# Minibinder variants against a Eubacteriales DUF6664 protein

The binder covers a mostly helical surface of a DUF6664 domain-containing protein from Eubacteriales. Near the target's N-terminus, this surface mixes aromatic and acidic side chains. Further along come a partly hydrophobic patch and a charged stretch that runs into a loop.

Target sequence: MAKDLSFSTFLDEYDTDFFDYLSKTSTACHSETRYKELTEKIKTLYEQYPNVRKVLDVDRPCELSAEECTALSEVLKCKNEIANLELKEVYFKGCIDCVSYLKKLSIL

Starting binder sequence: SNMSLDELLDGARRLLNVAKYILRNVQHGILDPKTGEAEMALADEDMDALIAEARALGQIPEEQVAELEKAFKRLLKKYQKKYDRVAAEVKAQ

A model of the two together, with the target as the first chain:
């Protein structure tokens, strides 16, 4: 049945405690100077080029000028660097959780 | 035109992703809370329009559309609650 497979998969994607947990873990880097620089740059680009935000975050397709395409590329570079900062935090949290799990099982 | 179950789920995914980005942008200071509030309301209206379109086309059984409507609105309400908390924290700063 479609409701048994597709619907359950959809709910798991959007309503899981695991992704809430990861979101809290990734916020550890949000106070870092580099993180703040990147988000301020995105904010400035979005204020100057509102259509870039609409295409990327609001899912409103529109035609972009060459200048707007350059801004879109810069926003994507900022988002990629932010993702790398957050990934580092998630990786180390995973390492800590694994040690805690092994201790719970009396393996360590 | 028509709308399959997968197309309805994809439309709902897009709107839930919009709600997620509004939340993150406000949390990170990229988007002001007043604009975020208005855009959260628009996402909710767009979800209602998506469901109404699915009903009008009649290609998905009504019982299933009703179940999906309940689930989609519950998920949007969850994002709205998170948004209200984040927006309040940002305004207090």
């Amino acid at each position: 049945m479609a409701k048994d497979l597709s619907f359950s998969t959809f709910l798991d994607e959007y309503d899981t405690d695991f992704f809430d947990y990861l979101s809290k873990t990734s916020t550890a880097c949000h106070s870092e100077t580099r993180y703040k620089e990147l988000t301020e740059k995105i904010k400035t680009l979005y204020e100057q080029y509102p259509n870039v935000r609409k295409v990327l975050d609001v899912d409103r397709p529109c035609e972009l000028s060459a200048e707007e395409c350059t801004a879109l590329s810069e926003v994507l570079k900022c988002k990629n660097e932010i993702a790398n900062l957050e990934l580092k935090e998630v990786y180390f949290k995973g390492c800590i959780d694994c040690v805690s799990y092994l201790k719970k099982l009396s393996i360590l | 035109s028509n709308m399959s179950l997968d197309e309805l789920l994809d439309g709902a995914r897009r709107l839930l992703n919009v709600a997620k980005y509004i939340l993150r942008n406000v949390q990170h200071g990229i988007l002001d809370p007043k604009t975020g509030e208005a855009e959260m309301a628009l996402a909710d209206e767009d979800m209602d329009a998506l469901i109404a379109e699915a009903r009008a086309l009649g290609q998905i059984p009504e019982e299933q559309v009703a179940e999906l409507e309940k689930a989609f609105k519950r998920l949007l309400k969850k994002y709205q609650k998170k948004y209200d908390r984040v927006a309040a924290e940002v305004k207090a700063q």

The 93-residue minibinder initially lays helices 1 and 3 against the N-terminal region. Helix 1 and the loop after it also reach the hydrophobic patch, while helices 1 and 2 meet the charged stretch. All structures and binding effects here are computed, not measured. Each mutant is compared with the parent sequence, meaning the best design up to that point.

## 1. K82I

K82I, in the binder's contact region, is predicted to favor binding. Lys82 on helix 3 forms a salt bridge with target Asp20, whereas isoleucine packs against that residue. Binder Asn17 and Lys20 gain packing on target Tyr14, and Lys20 also on Phe19, although binder Asp46 and Lys78 lose salt bridges. Removing the long, charged lysine may let the helices settle better. K82I is carried forward.

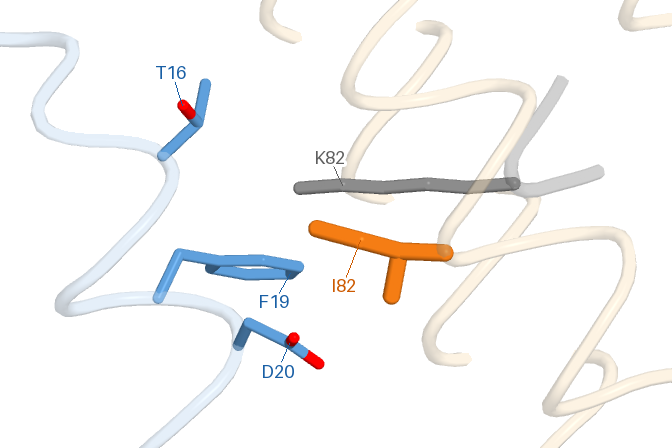
K82I beside target Thr16, Phe19 and Asp20, with the old side chain gray, the new one orange and target residues blue. Dashes in these pictures mark polar contacts in a single prediction; the text follows the consensus of the predictions, so the two can differ.

## 2. F72I

Predicted binding strength for F72I seems level with the parent sequence. Both side chains pack against target Phe10 from helix 3, and binder Glu67 and Leu68 add contacts with target Phe7 and Phe10, respectively. An aromatic ring appears unnecessary here. The parent sequence stays.

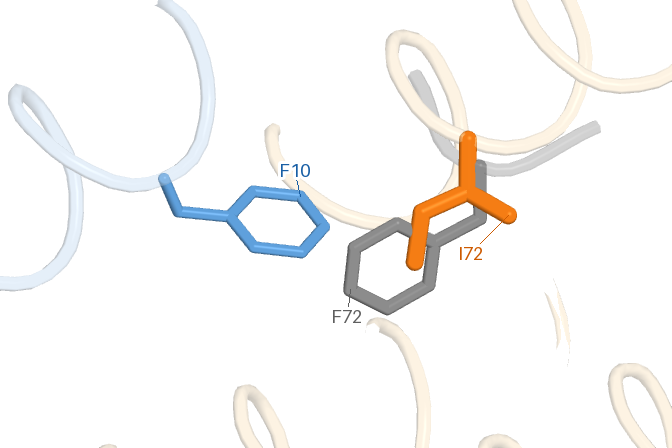
F72I beside target Phe10.

## 3. R24P

The modelled interaction of R24P loses strength against the parent sequence. Arg24 on helix 1 lies against target Phe19 and pairs with Glu86, while proline only grazes Phe19. Binder Lys20 also leaves target Tyr14. Reduced packing and proline's tendency to distort helices are both plausible causes. The substitution is dropped.

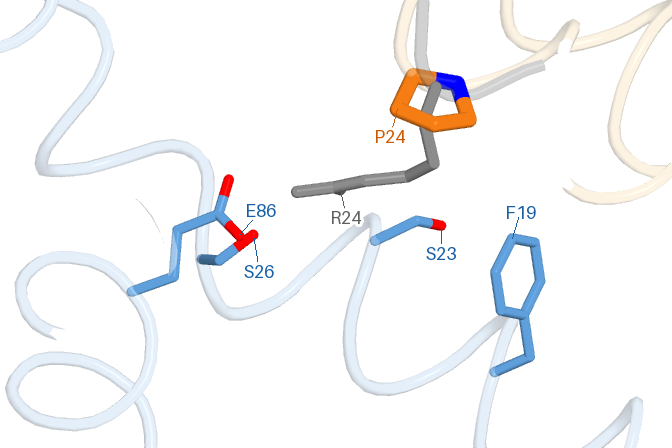
R24P with target Phe19, Ser23, Ser26 and Glu86.

## 4. Y79Q

The predicted outcome for Y79Q, compared with the parent sequence, is a loss. Tyr79 on helix 3 nestles against target Tyr14, Thr16 and Phe19, but glutamine finds no lasting contact. The broad ring probably fills a space that a flexible, polar side chain cannot. Tyrosine is retained.

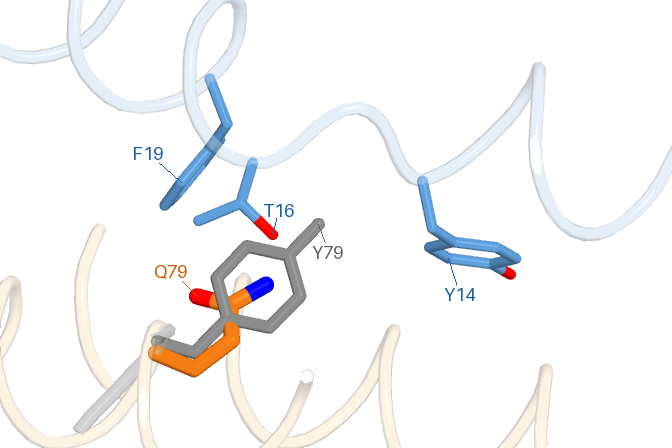
Y79Q with target Tyr14, Thr16 and Phe19.

## 5. R85Y

R85Y is predicted to strongly disfavor binding. Arg85 on helix 3 makes a salt bridge with target Asp20 and rests against Lys24 despite their like charges. Tyrosine keeps neither contact, which suggests that arginine's reach and charge are worth more than any repulsion costs. Arginine stays.

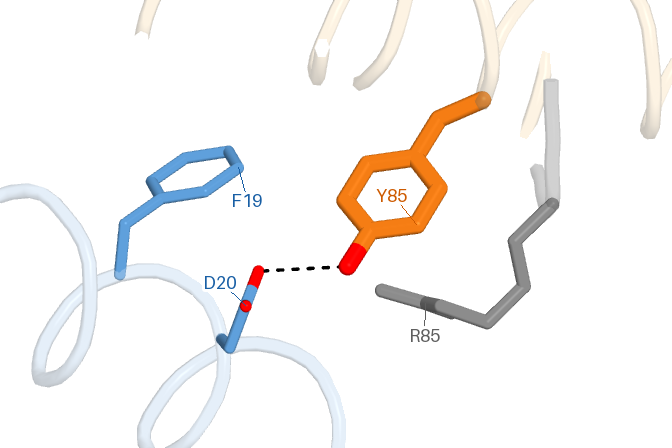
R85Y near target Phe19 and Asp20, with the old binder laid onto the new pose.

## 6. A71H

Computed binding strength for A71H seems higher than for the parent sequence. Ala71 on helix 3 touches target Phe7, whereas histidine packs against Thr9 and Asp12 and hydrogen-bonds to the latter.

The binder also shifts. Its Leu9 leaves target Ser6, Phe7 and Phe10, its Arg13 gains a hydrogen bond to target Ser8 and a salt bridge with Asp12, and its Lys20 pairs with target Asp15. The benefit may come from this whole polar network. A71H joins K82I in the parent sequence.

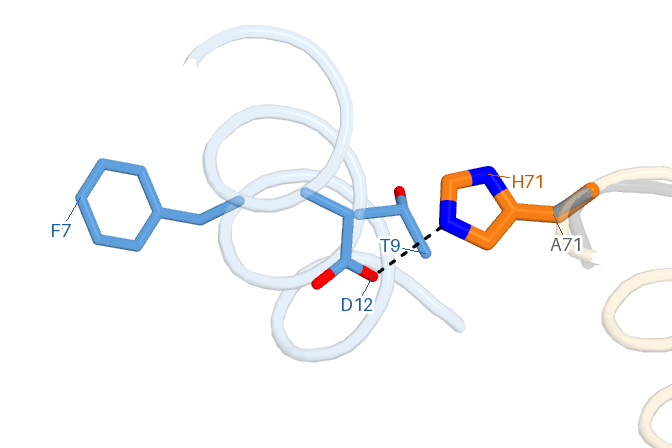
A71H with target Phe7, Thr9 and Asp12.

## 7. K20E+L68Y

The predicted interaction of K20E+L68Y loses a great deal of strength. In the parent sequence, Lys20 on helix 1 pairs with target Asp15 and leans on Phe19, while Leu68 on helix 3 only brushes target Leu5 and Thr9. The mutant cannot be placed reliably, so its contacts are unknown. Glutamate may repel Asp15 and tyrosine may crowd the interface, but their effects cannot be separated. Neither is kept.

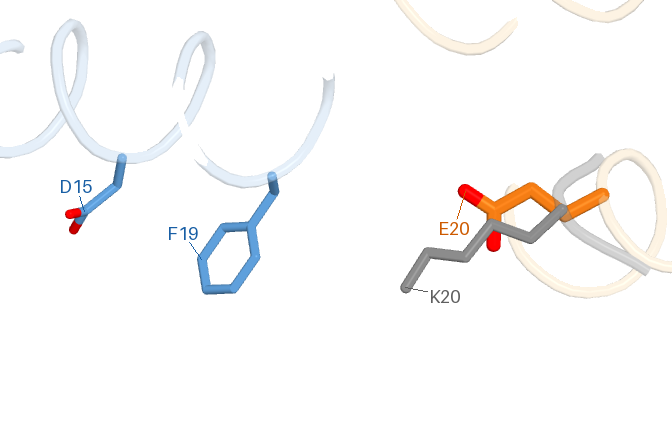
K20E with target Asp15 and Phe19.

## 8. K20V

Against the parent sequence, K20V comes out as a predicted loss. Valine still touches target Phe19 but cannot form the salt bridge with Asp15. The pose shifts, returning binder Leu9 to target Ser6 and Phe10 and separating binder Arg13 from target Ser8 and Asp12. Lysine's charge seems to help hold the newer arrangement, and lysine is retained.

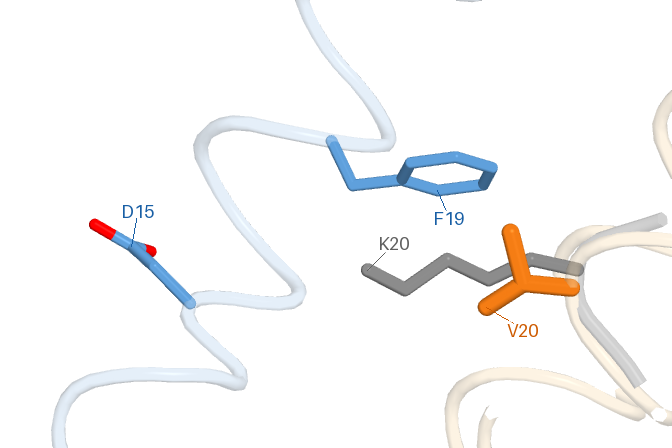
K20V with target Asp15 and Phe19.

## 9. Y83F

Y83F is expected to have a neutral influence on binding. Neither ring at this helix 3 position makes lasting contact with the target, so the hydroxyl probably contributes little to the interface. Binder Leu68 gains packing on target Leu5 without evident benefit. The parent sequence is unchanged.

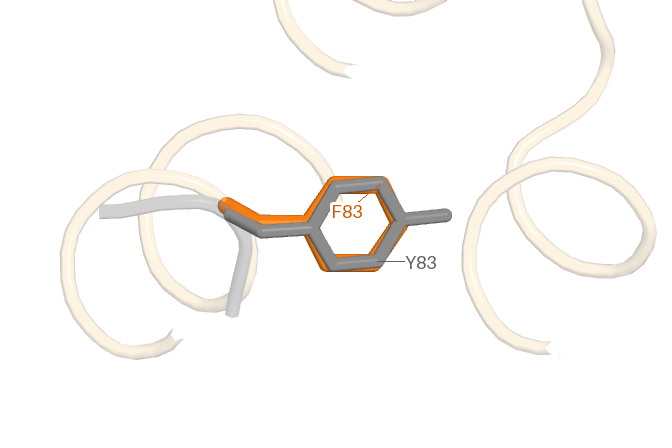
Y83F, with no target residue close enough to be drawn.

## 10. I30L

Modelled binding strength for I30L appears level with the parent sequence. From the loop after helix 1, Ile30 rests on target Ile42, Lys43 and Tyr46. Leucine keeps Ile42 and Lys43 but misses Tyr46, and binder Val18 loses contact with target Val58. The patch seems to accept either hydrophobic shape. Isoleucine stays.

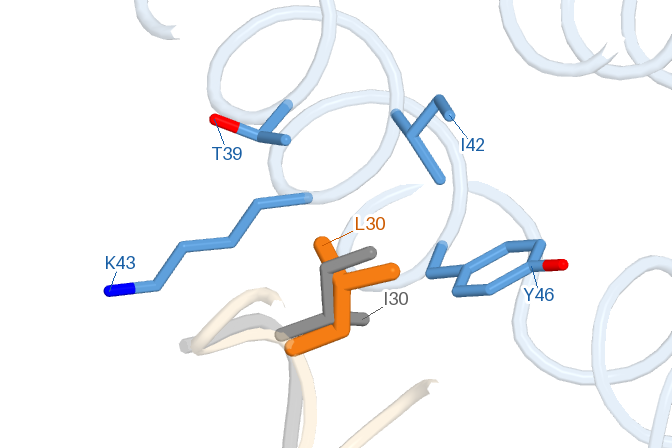
I30L with target Thr39, Ile42, Lys43 and Tyr46.

## 11. R24K

The interaction made by R24K is predicted to keep the strength of the parent sequence. Lysine preserves the packing on target Phe19 but gives up the salt bridge with Glu86. Together with the proline result, this suggests that a long, helix-compatible side chain matters more than that charge pair. R24K is not adopted.

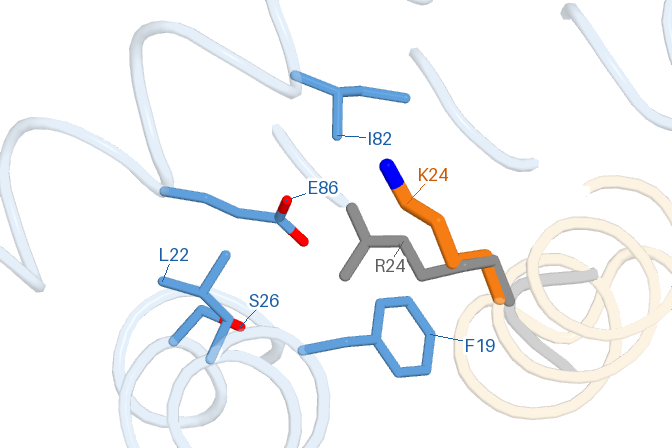
R24K with target Phe19, Leu22, Ser26, Ile82 and Glu86.

## 12. R85T

The computed outcome for R85T is a loss relative to the parent sequence. In the current pose, binder Arg85 pairs with target Asp20, hydrogen-bonds to Ser23 and lies against Lys24. Threonine seems too short to reach them, and a new hydrogen bond from binder Gln27 to target Ser23 does not make up the difference. Arginine is again retained.

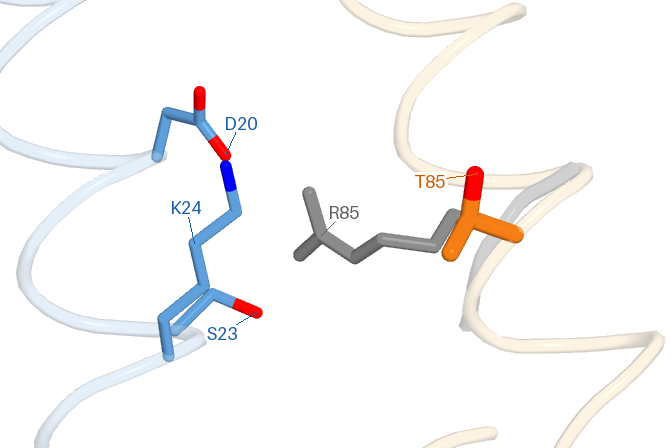
R85T with target Asp20, Ser23 and Lys24.

## 13. H71D+L75Y

H71D+L75Y, on the binding face of helix 3, is predicted to disfavor binding sharply. Asp71 loses histidine's contacts with target Thr9 and Asp12. Leu75 sits against target Asp12, Glu13 and Thr16, whereas tyrosine meets Tyr14. The binder shifts, and its Arg13 and Lys20 lose their salt bridges. Charge repulsion at an acidic surface, added bulk or both could be responsible. The pair is dropped.

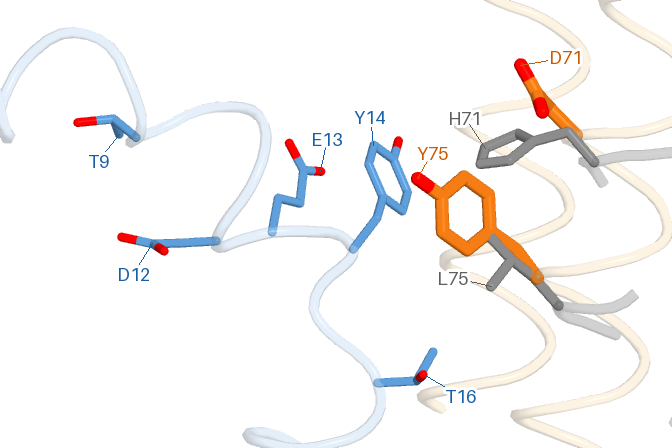
H71D+L75Y with target Thr9, Asp12, Glu13, Tyr14 and Thr16.

## 14. V18E

Predicted binding strength for V18E seems about the same as for the parent sequence. Valine and glutamate both pack against target Val58 from helix 1. Glutamate may use its carbon stem for this while holding its charge away from target Asp57 and Asp59. Valine stays.

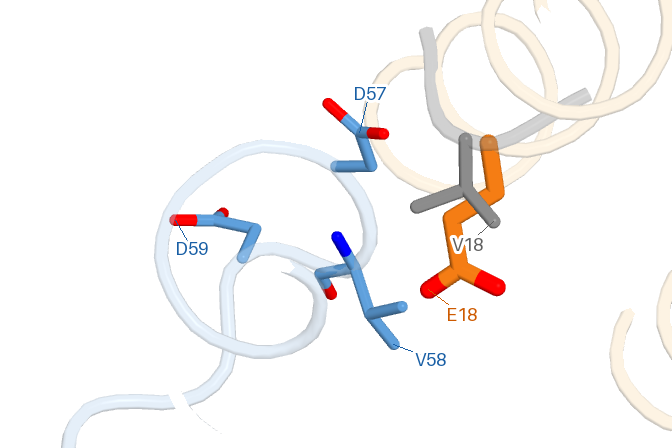
V18E with target Asp57, Val58 and Asp59.

## 15. I82S

The modelled interaction of I82S holds the strength of the parent sequence. Serine replaces isoleucine's packing on target Asp20 with a hydrogen bond. Since a small polar residue does as well, the earlier gain at this position may owe more to removing lysine than to adding hydrophobic surface, though the pose has since changed. Isoleucine remains.

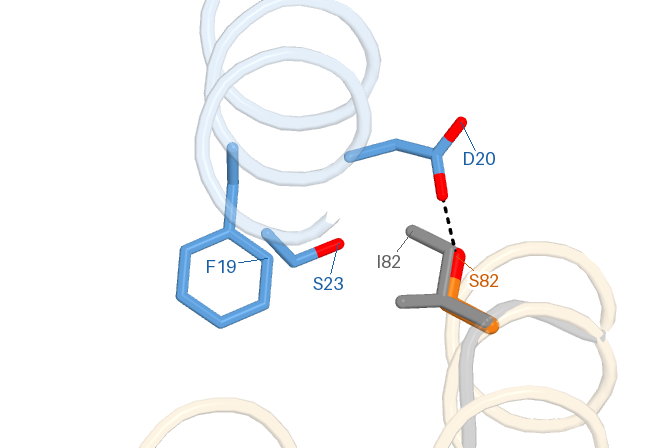
I82S with target Phe19, Asp20 and Ser23.

## 16. Y21N+H28T

The predicted outcome for Y21N+H28T, compared with the parent sequence, is a large gain. On helix 1, Asn21 keeps tyrosine's packing against target Asp57 and adds a hydrogen bond to its backbone. His28 hydrogen-bonds to target Tyr35 and touches Tyr35 and Thr39, whereas threonine packs against His30 and Tyr35. Binder Ile30 trades target Lys43 for Thr39.

Smaller side chains may let the helix seat more snugly, but neither substitution is tested alone, so neither can take the credit. Both are carried forward.

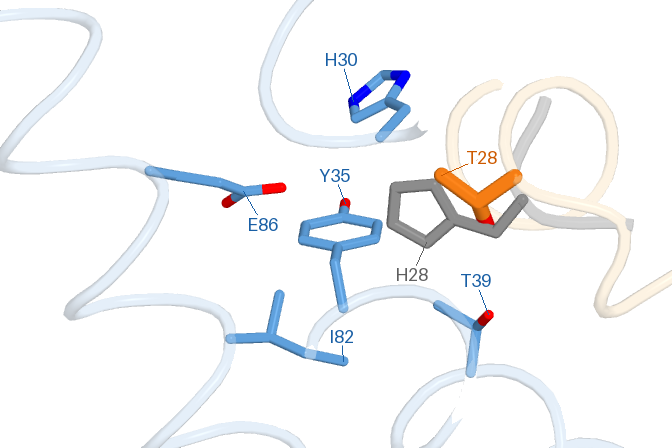
H28T with target His30, Tyr35, Thr39, Ile82 and Glu86.

## 17. A12L

A12L is predicted to disfavor binding. Neither residue at this helix 1 position holds a contact with the target, so direct contacts do not explain the result. Binder His71 does leave target Asp12 and hydrogen-bonds to the Thr9 backbone, hinting at an indirect effect of the extra bulk. Alanine is retained.

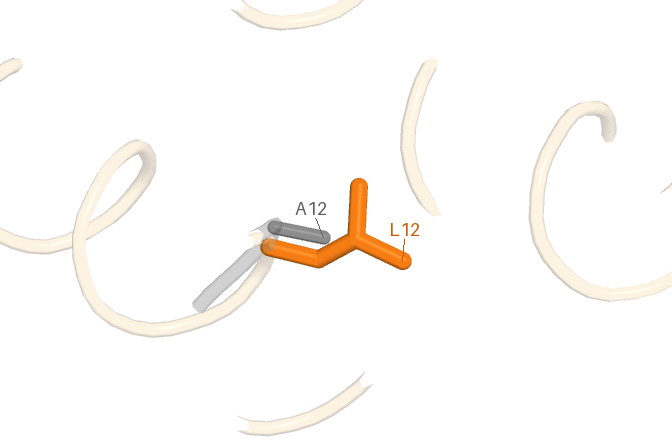
A12L, with no target residue near enough to be shown.

## 18. V18Y

Computed binding strength for V18Y looks level with the parent sequence. Tyrosine rests on target Val58 as valine does, while binder Leu31 loses contact with target Arg53. As with glutamate, the position appears tolerant of a very different side chain. The substitution is not kept.

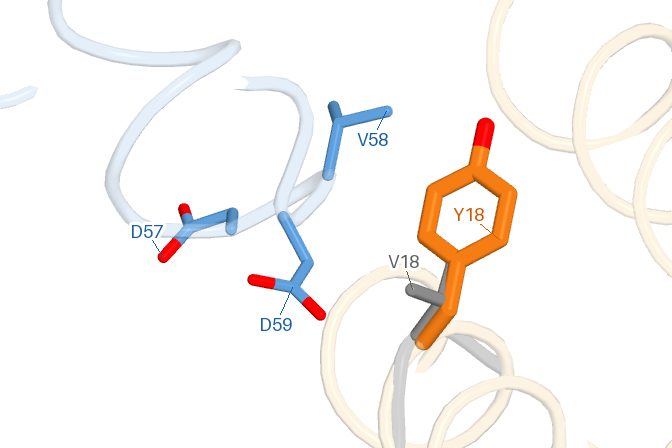
V18Y with target Asp57, Val58 and Asp59.

## 19. Q64I

The interaction made by Q64I is expected to match the parent sequence in strength. Gln64 on helix 3 packs against target Leu5, while isoleucine only skims Met1 and Leu5. This peripheral contact probably contributes little. Glutamine stays.

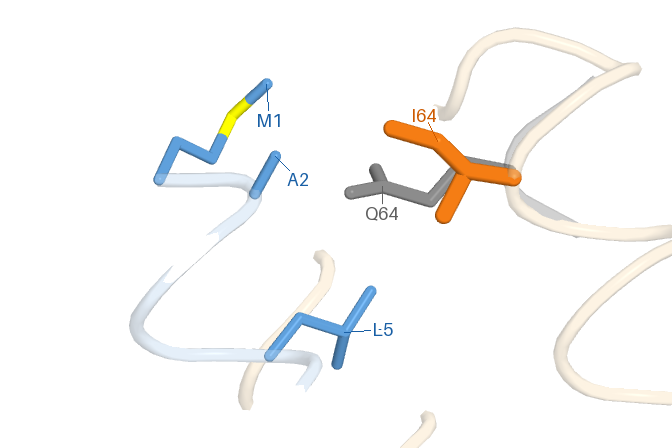
Q64I with target Met1, Ala2 and Leu5.

## The best design and what the target wants

The best design is Y21N+H28T+A71H+K82I. It is predicted to bind far better than the starting sequence, with a confidently modelled interface.

Final binder sequence: SNMSLDELLDGARRLLNVAKNILRNVQTGILDPKTGEAEMALADEDMDALIAEARALGQIPEEQVAELEKHFKRLLKKYQKIYDRVAAEVKAQ

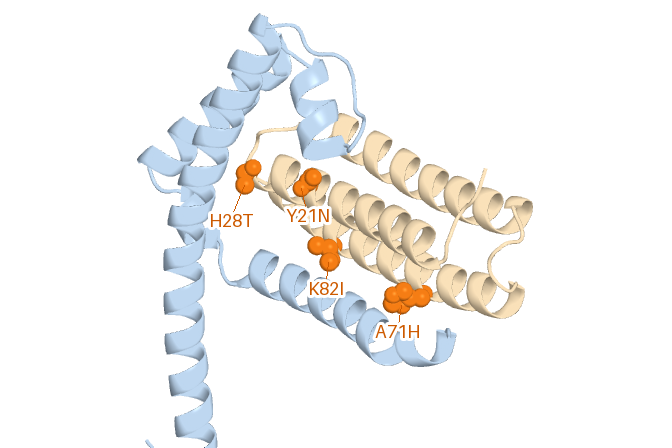
The final complex, with the target pale blue, the binder pale orange and the side chains that differ from the start as orange spheres.

Along the target's acidic N-terminal region, the predictions favor long cationic side chains and hydrogen-bond donors at particular sites. Binder Lys20 pairs with target Asp15 and binder Arg85 with target Asp20, while binder His71 and Arg13 share target Asp12. Positive charge is not favored everywhere: at binder position 82, isoleucine outperforms lysine, and serine matches isoleucine.

Around target Phe19, the predictions favor the ring of binder Tyr79 and a long arginine or lysine at position 24. Elsewhere on helix 1, they favor the compact pair Asn21 and Thr28, the first at target Asp57 and the second against His30 and Tyr35. Either isoleucine or leucine at binder position 30 suits the patch around target Ile42.

Binder positions 18, 64, 72 and 83 tolerate the substitutions tried. The predictions argue against proline at 24, leucine's bulk at 12, glutamine at 79 and loss of the positive side chains at 20 or 85, and strongly against the combinations K20E+L68Y and H71D+L75Y.